# Side-chain replacements in a minibinder for a DUF2442 protein

The target is a DUF2442 domain-containing protein from Bacteroidota.

Target sequence: MPLTSTRKQEKKVKVTFANGLLFVEKADGKQQAFPLEWFPKLMNATDEEREDWEQTDKGIRFNKLDLKVDL

Starting binder sequence: LAPRKKPEGLSGAEARKLLRGALHAMRKLLDMKAETRRRNGYRDTPAVRREARLYDDVYRDNAAAKRNLERQIRNA

Structure prediction before any mutation:
Amino acid sequence: MPLTSTRKQEKKVKVTFANGLLFVEKADGKQQAFPLEWFPKLMNATDEEREDWEQTDKGIRFNKLDLKVDL
Amino acid sequence: LAPRKKPEGLSGAEARKLLRGALHAMRKLLDMKAETRRRNGYRDTPAVRREARLYDDVYRDNAAAKRNLERQIRNA
Repeated sequence: MPLTSTRKQEKKVKVTFANGLLFVEKADGKQQAFPLEWFPKLMNATDEEREDWEQTDKGIRFNKLDLKVDL
Repeated sequence: LAPRKKPEGLSGAEARKLLRGALHAMRKLLDMKAETRRRNGYRDTPAVRREARLYDDVYRDNAAAKRNLERQIRNA
């Protein structure tokens, strides 16, 4: 029982920053992209802050920034 | 942005700023699609089509946001 539970959760959502856009790939393979200009906290964030996100029931949340992006 | 928040949270200046961002995203997505096609020698492969559809889909989302913001600015 110590082995398997964490592995399934690693690949549900993927977040990428490219070309001034925030890309979010959902578990079904669909992607959305948002202008970073909509999120000043995220534009000014460190790489660490941008990497510290988690999935929520409506989208994603950047924990250290207290910023939610609804998908 | 799916549901509009509340009227007092979005000034005319804020709506115009968000509109500019949506326009910039749409332009960048068109550029990314064109770059993808150029990098692949304008070959029409399944991989190129998939990537182009990705950019088209997210372009459409930003275009919808643009139209919503234009309505808000017009009604302000």

Every structure and every change in binding described here is a prediction, not a measurement.

## L1S

L1, in the binder's N-terminal loop, has no lasting contact with the target. Does L1S improve predicted binding, or is it a liability?

It's a liability. The variant cannot be placed reliably on the target, and the contacts offer no reason. The starting design remains the parent, the best design so far, on which the next variant is built.

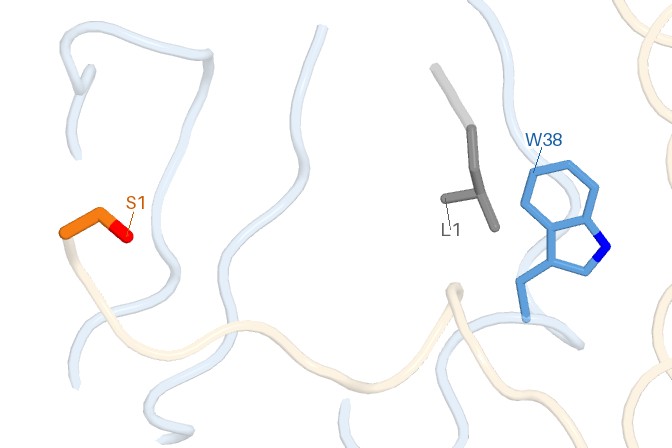
L1S overlaid on the parent's pose, with the old side chain gray, the new one orange and target W38 blue. The close-ups each come from a single predicted structure, whose polar contacts are dashed; some don't hold up in repeat predictions, and the text doesn't count them.

## R20N

R20, in the binder's first helix, grazes target E37. Is the binder with R20N predicted to be weaker or stronger?

Weaker. Its position on the target becomes uncertain. Losing a positive charge near E37 may matter in this parent, though so faint a contact is thin evidence.

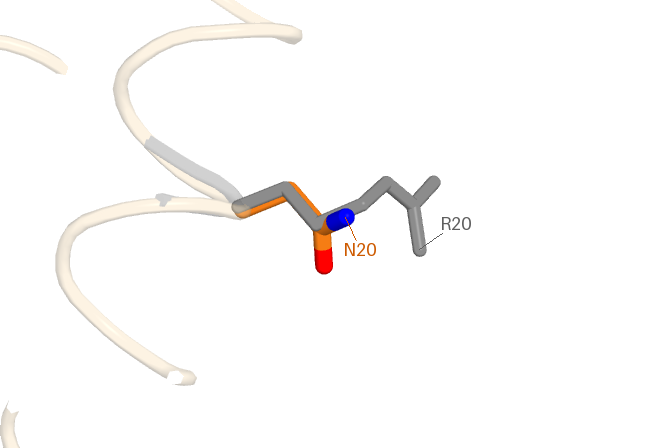
R20N overlaid on the parent's pose, with no target residue near enough to draw.

## R4L

Binder R4 lies in the N-terminal loop and makes no consistent target contact. Which label fits the prediction for R4L: beneficial, detrimental, or neutral?

Beneficial, by a wide margin. A long, charged side chain gives way to a hydrophobic one, but L4 has no consistent partner in this model either, so its contacts leave the gain unexplained. This variant becomes the parent.

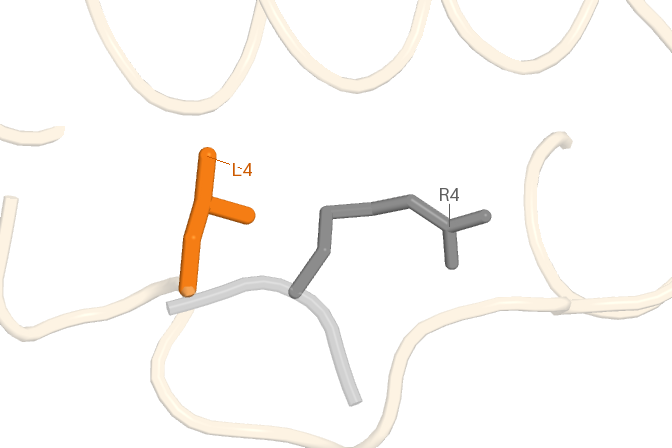
R4L with the old binder overlaid on the new pose and no target residue near enough to draw.

## L54S

L54, in the binder's second helix, rests against target Q31. Does L54S improve modelled binding, or is it a liability?

It's a liability. S54 only brushes Q31, although binder K28 gains contact with target L21. Small, polar serine probably covers too little of the surface that leucine shields. The parent keeps L54.

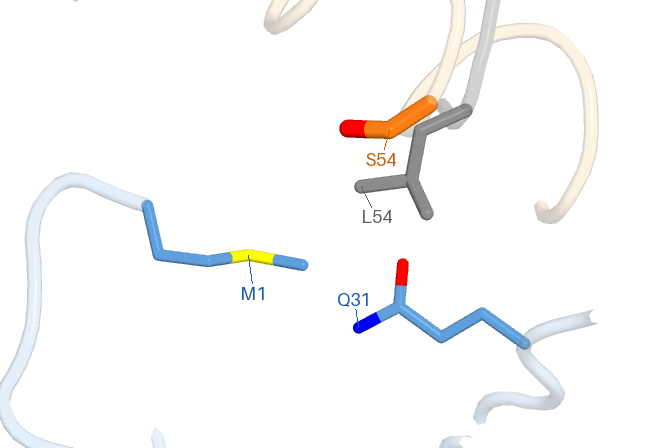
L54S beside target M1 and Q31.

## E51A

E51, also in the binder's second helix, has no regular partner on the target. Weaker or stronger in the prediction: the binder with E51A?

Weaker. A51 finds no partner either, and binder P3 loses its contact with target W38. Any effect appears to be indirect, and the replacement is dropped.

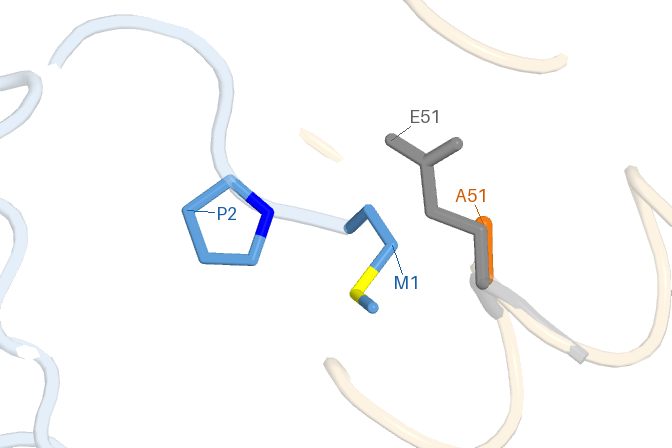
E51A with target M1 and P2.

## L54F

This variant puts an aromatic ring where binder L54 meets target Q31. Is the computed effect of L54F beneficial, detrimental, or neutral?

Detrimental. F54 still meets Q31 and also reaches target F23, so touching more of the target does not guarantee a better design. The rigid ring may fit this space less comfortably than leucine, which stays.

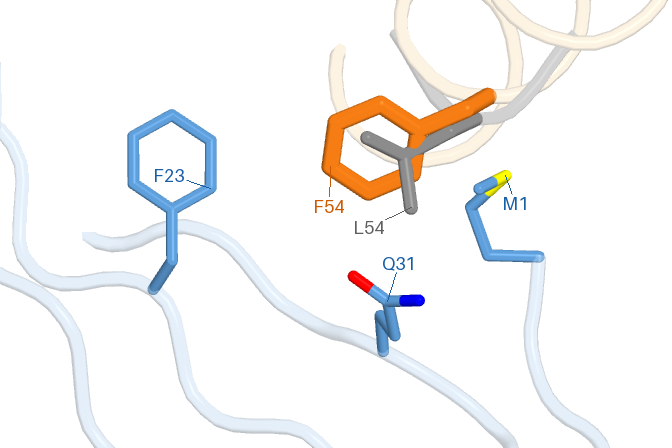
L54F among target M1, F23 and Q31.

## M32H

M32, in the binder's first helix, lies against target N19 and F23. Is M32H expected to improve binding, or to be a liability?

It's a serious liability, and no dependable binding arrangement emerges. Methionine is flexible and nonpolar, well suited to the face of F23, whereas histidine's stiffer, more polar ring probably adapts poorly. M32 is retained.

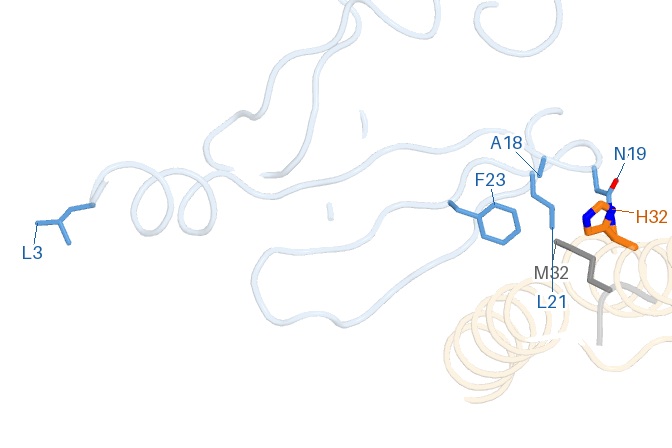
M32H with target L3, A18, N19, L21 and F23.

## E51K

This replacement reverses the charge of binder E51, which has no steady hold on the target. Does the model make the binder with E51K weaker or stronger?

Much weaker. The variant has no convincing placement and is set aside. Reversing a charge can disturb a helix or its surroundings, but no contact identifies the cause here.

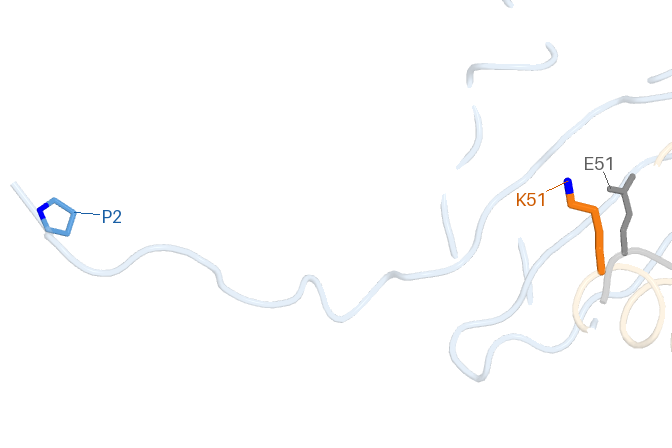
E51K near target P2.

## M32L and E51R

Binder M32 touches target N19 and F23, while binder E51 has no fixed target partner. Choose one label for the predicted effect of M32L with E51R: beneficial, detrimental, or neutral.

Strongly detrimental. L32 keeps both of methionine's neighbours, R51 engages nothing consistently, and binder K28 picks up target L21. These contacts do not account for the drop, and neither replacement can be blamed alone. Both are discarded.

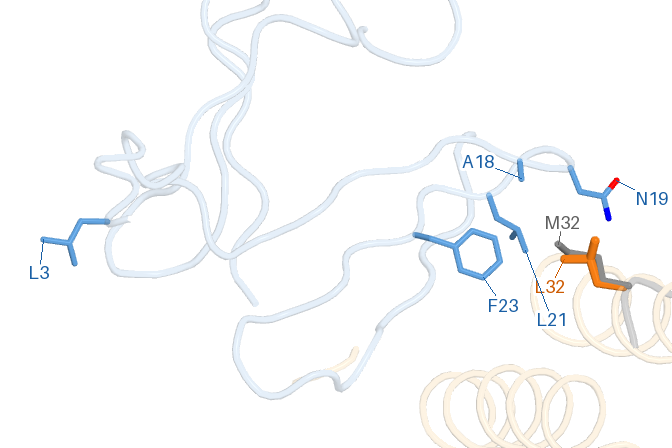
M32L with target L3, A18, N19, L21 and F23.

## K6N

K6 sits in the binder's N-terminal loop without a persistent target contact. Does K6N improve computed binding, or is it a liability?

It's a major liability. N6 is similarly unengaged. Elsewhere, binder K28 gains target L21 and binder P3 loses target W38. Asparagine may shift the loop's preferred shape, though the contacts do not establish this. The parent is unchanged.

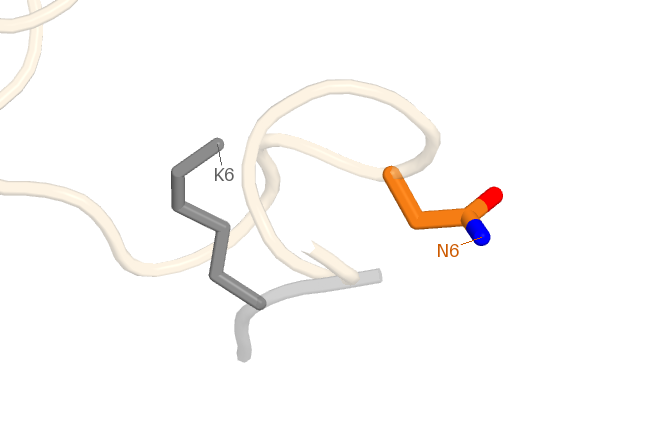
K6N with the old binder overlaid on the new pose and no target residue near enough to draw.

## A2I and E51V

Binder A2, in the loop, lightly touches target D70, and binder E51 lacks a regular contact. Weaker or stronger, as modelled: the binder with A2I and E51V?

Much weaker, with no trustworthy position on the target. Isoleucine might crowd the loop, and beta-branched valine is generally less at home in a helix than glutamate. Their effects cannot be separated, and neither is kept.

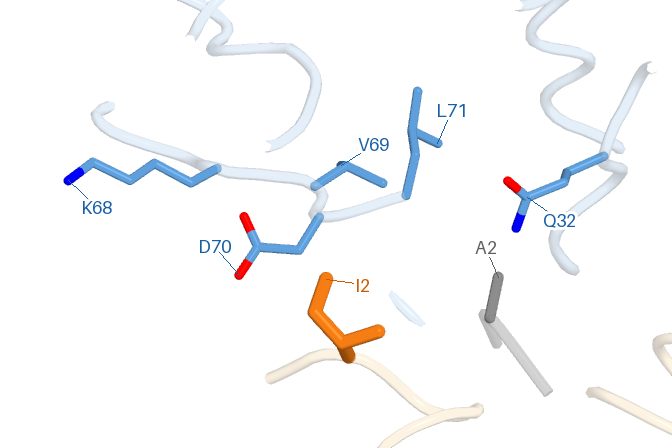
A2I overlaid on the parent's pose, with target Q32, K68, V69, D70 and L71.

## L54K

Here a positive charge takes the place of binder L54, which leans on target Q31. Is L54K predicted to be beneficial, detrimental, or neutral?

Highly detrimental, even though K54 forms a salt bridge with target E25. The Q31 packing is gone, and the charge pair probably cannot repay that loss. Together with the serine and phenylalanine variants, this suggests a preference for a medium-sized aliphatic side chain. L54 stays.

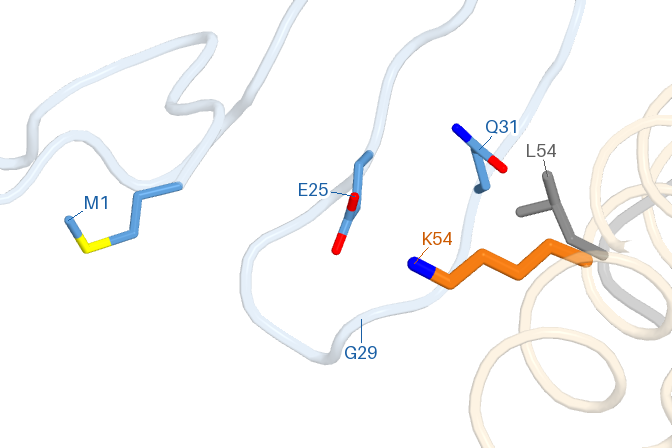
L54K among target M1, E25, G29 and Q31.

## G21V

G21, in the binder's first helix, skims target P35, E37 and W38. Does G21V improve predicted binding, or is it a liability?

It's a severe liability, and the complex can no longer be modelled with confidence. Having no side chain, glycine probably lets the helix approach the target closely, leaving too little room for valine. The parent keeps G21.

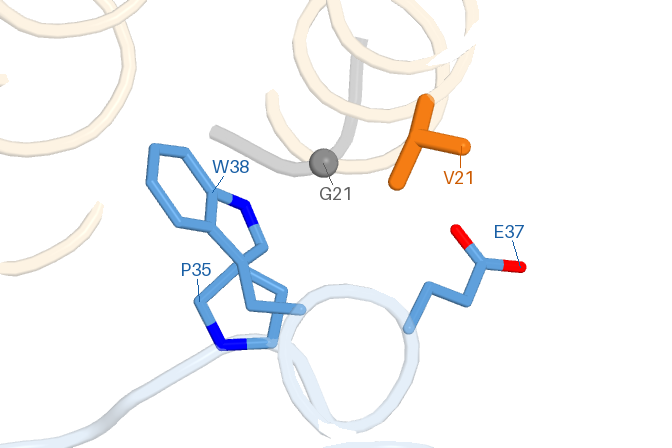
G21V facing target P35, E37 and W38.

## V58L

V58, in the binder's second helix, sits on the target strand at Q31, Q32 and A33. Is the binder with V58L expected to be weaker or stronger?

Stronger. L58 holds those strand contacts and extends to target F23, although binder P3 loses touch with target W38. Leucine's extra reach plausibly fills hydrophobic space, and it also suits a helix better than valine. V58L joins R4L in the parent.

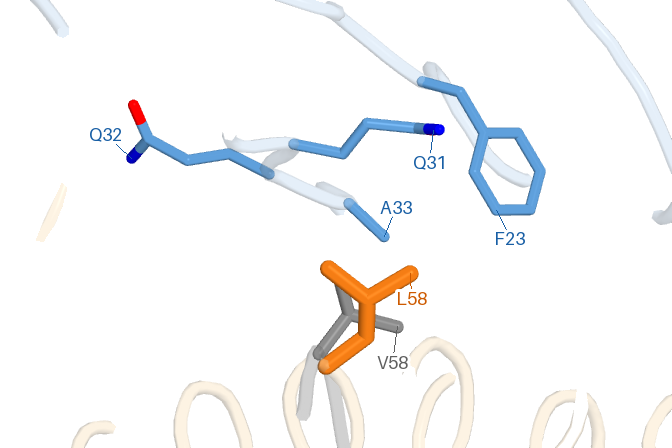
V58L with target F23, Q31, Q32 and A33.

## L1S and K6I

Neither L1 nor K6, both in the binder's N-terminal loop, contacts the target consistently. Which label suits the modelled effect of L1S with K6I: beneficial, detrimental, or neutral?

Beneficial. I6 settles against target W38, and S1 grazes target K30 and Q31. Binder A2 now makes a backbone-to-backbone hydrogen bond with target Q31 and rests on target Q32, while binder P3 adds a backbone hydrogen bond to Q32. Binder G21 loses its backbone hydrogen bond to target E37.

Isoleucine may anchor the loop so that it lies along the target strand. Still, K6I is not tested alone, and L1S is unfavorable by itself in a different parent, so the credit belongs to the pair. Both are carried forward.

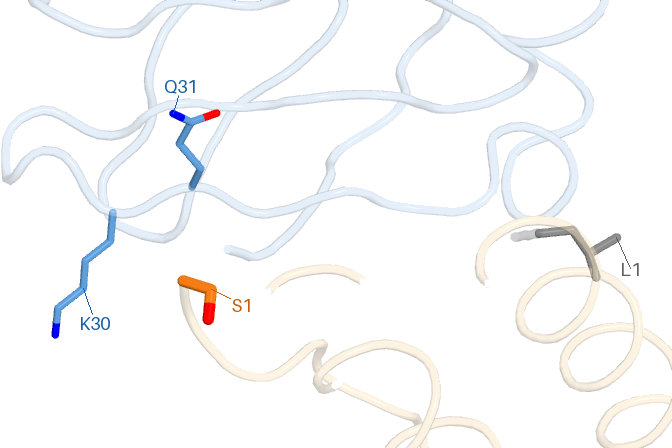
L1S near target K30 and Q31, with the old binder overlaid on the new pose.

## A2S and R20N

Binder A2 pairs its backbone with that of target Q31 and touches target Q32, while binder R20 just reaches target E37. Do A2S and R20N together improve computed binding, or are they a liability?

Neither; the pair is about neutral. S2 keeps the backbone bond and adds hydrogen bonds to target K26 and Q32, while N20 still grazes E37. The new bonds may merely replace bonds to water, or the two replacements may offset each other. The parent stands.

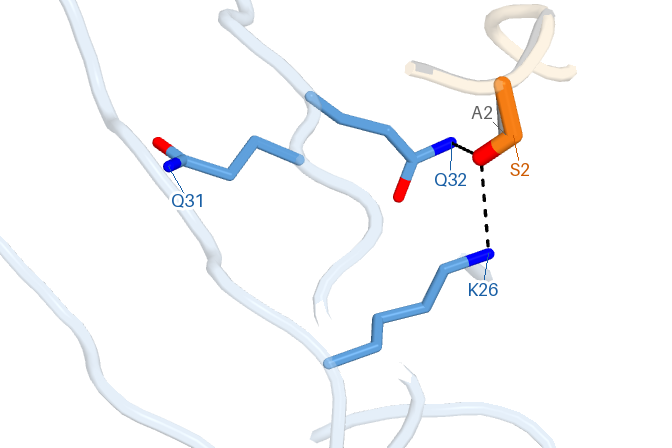
A2S with target K26, Q31 and Q32.

## E51Y

Binder E51 still has no stable contact with the target. Weaker or stronger, by prediction: the binder with E51Y?

Neither. Y51 makes no stable contact, and the parent keeps glutamate. A negative charge here thus appears dispensable, at least in this parent, and the contacts do not explain why earlier replacements at this position fare worse.

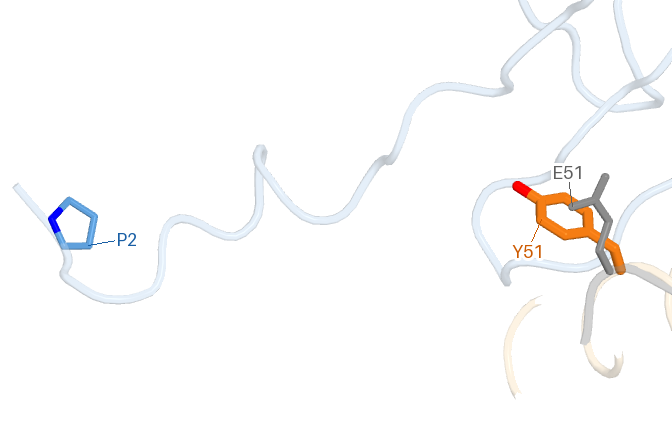
E51Y near target P2.

## R20P

Binder R20, in the first helix, makes only glancing contact with target E37. Is the expected effect of R20P beneficial, detrimental, or neutral?

Roughly neutral. P20 touches E37 just as lightly. Proline often disrupts helices, so its tolerance is notable, particularly given the cost of R20N in the starting design. This parent may depend less on position 20 because it is better anchored elsewhere. R20 is retained.

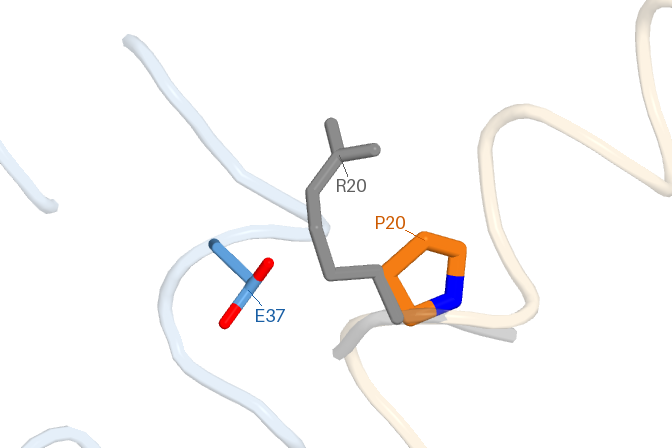
R20P beside target E37.

## The design with L1S, R4L, K6I and V58L

The best design overall carries these four replacements. It is predicted to bind far better than the starting design, and its interface is modelled with confidence.

Final binder sequence: SAPLKIPEGLSGAEARKLLRGALHAMRKLLDMKAETRRRNGYRDTPAVRREARLYDDLYRDNAAAKRNLERQIRNA

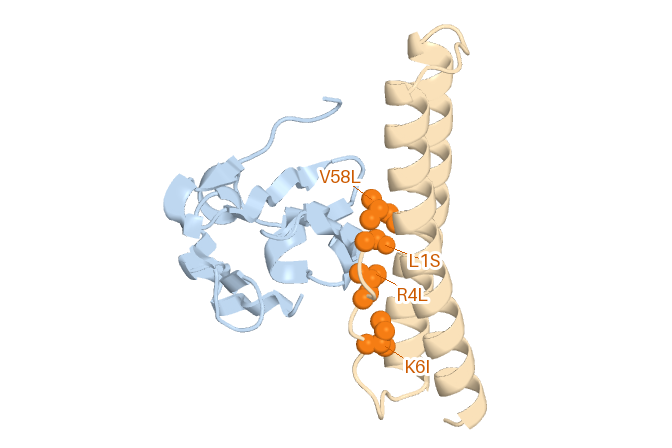
The whole final complex, with the target pale blue, the binder pale orange and side chains that differ from the start shown as orange spheres.

## What this target wants from a binder

The predictions favor nonpolar cover for target W38, supplied by binder L4, I6, L18 and A65, with L18 adding a backbone hydrogen bond. In the final complex, L4 also lies against target Q32 and F34. The rest of the binder's loop is held by hydrogen bonds, from A2 and P3 to target Q31 and Q32, and from K5 to the backbone of target L71.

Around target L21, F23 and the strand from Q31 to A33, the models prefer nonpolar, nonaromatic side chains of the right length: binder L29, M32, L54 and L58. Leucine outperforms valine at 58, and serine, phenylalanine and lysine at 54. Near target P35, the binder presents small residues, G21 and A25. Hydrogen bonds from binder H24 to target E37 and from binder N62 to the backbone of target A33 complete the interface.

On the binder, the predictions argue against valine at 21, histidine at 32, asparagine at 6, and alanine or lysine at 51, even though position 51 makes no lasting contact. They also favor keeping well-fitted packing over trading it for a salt bridge.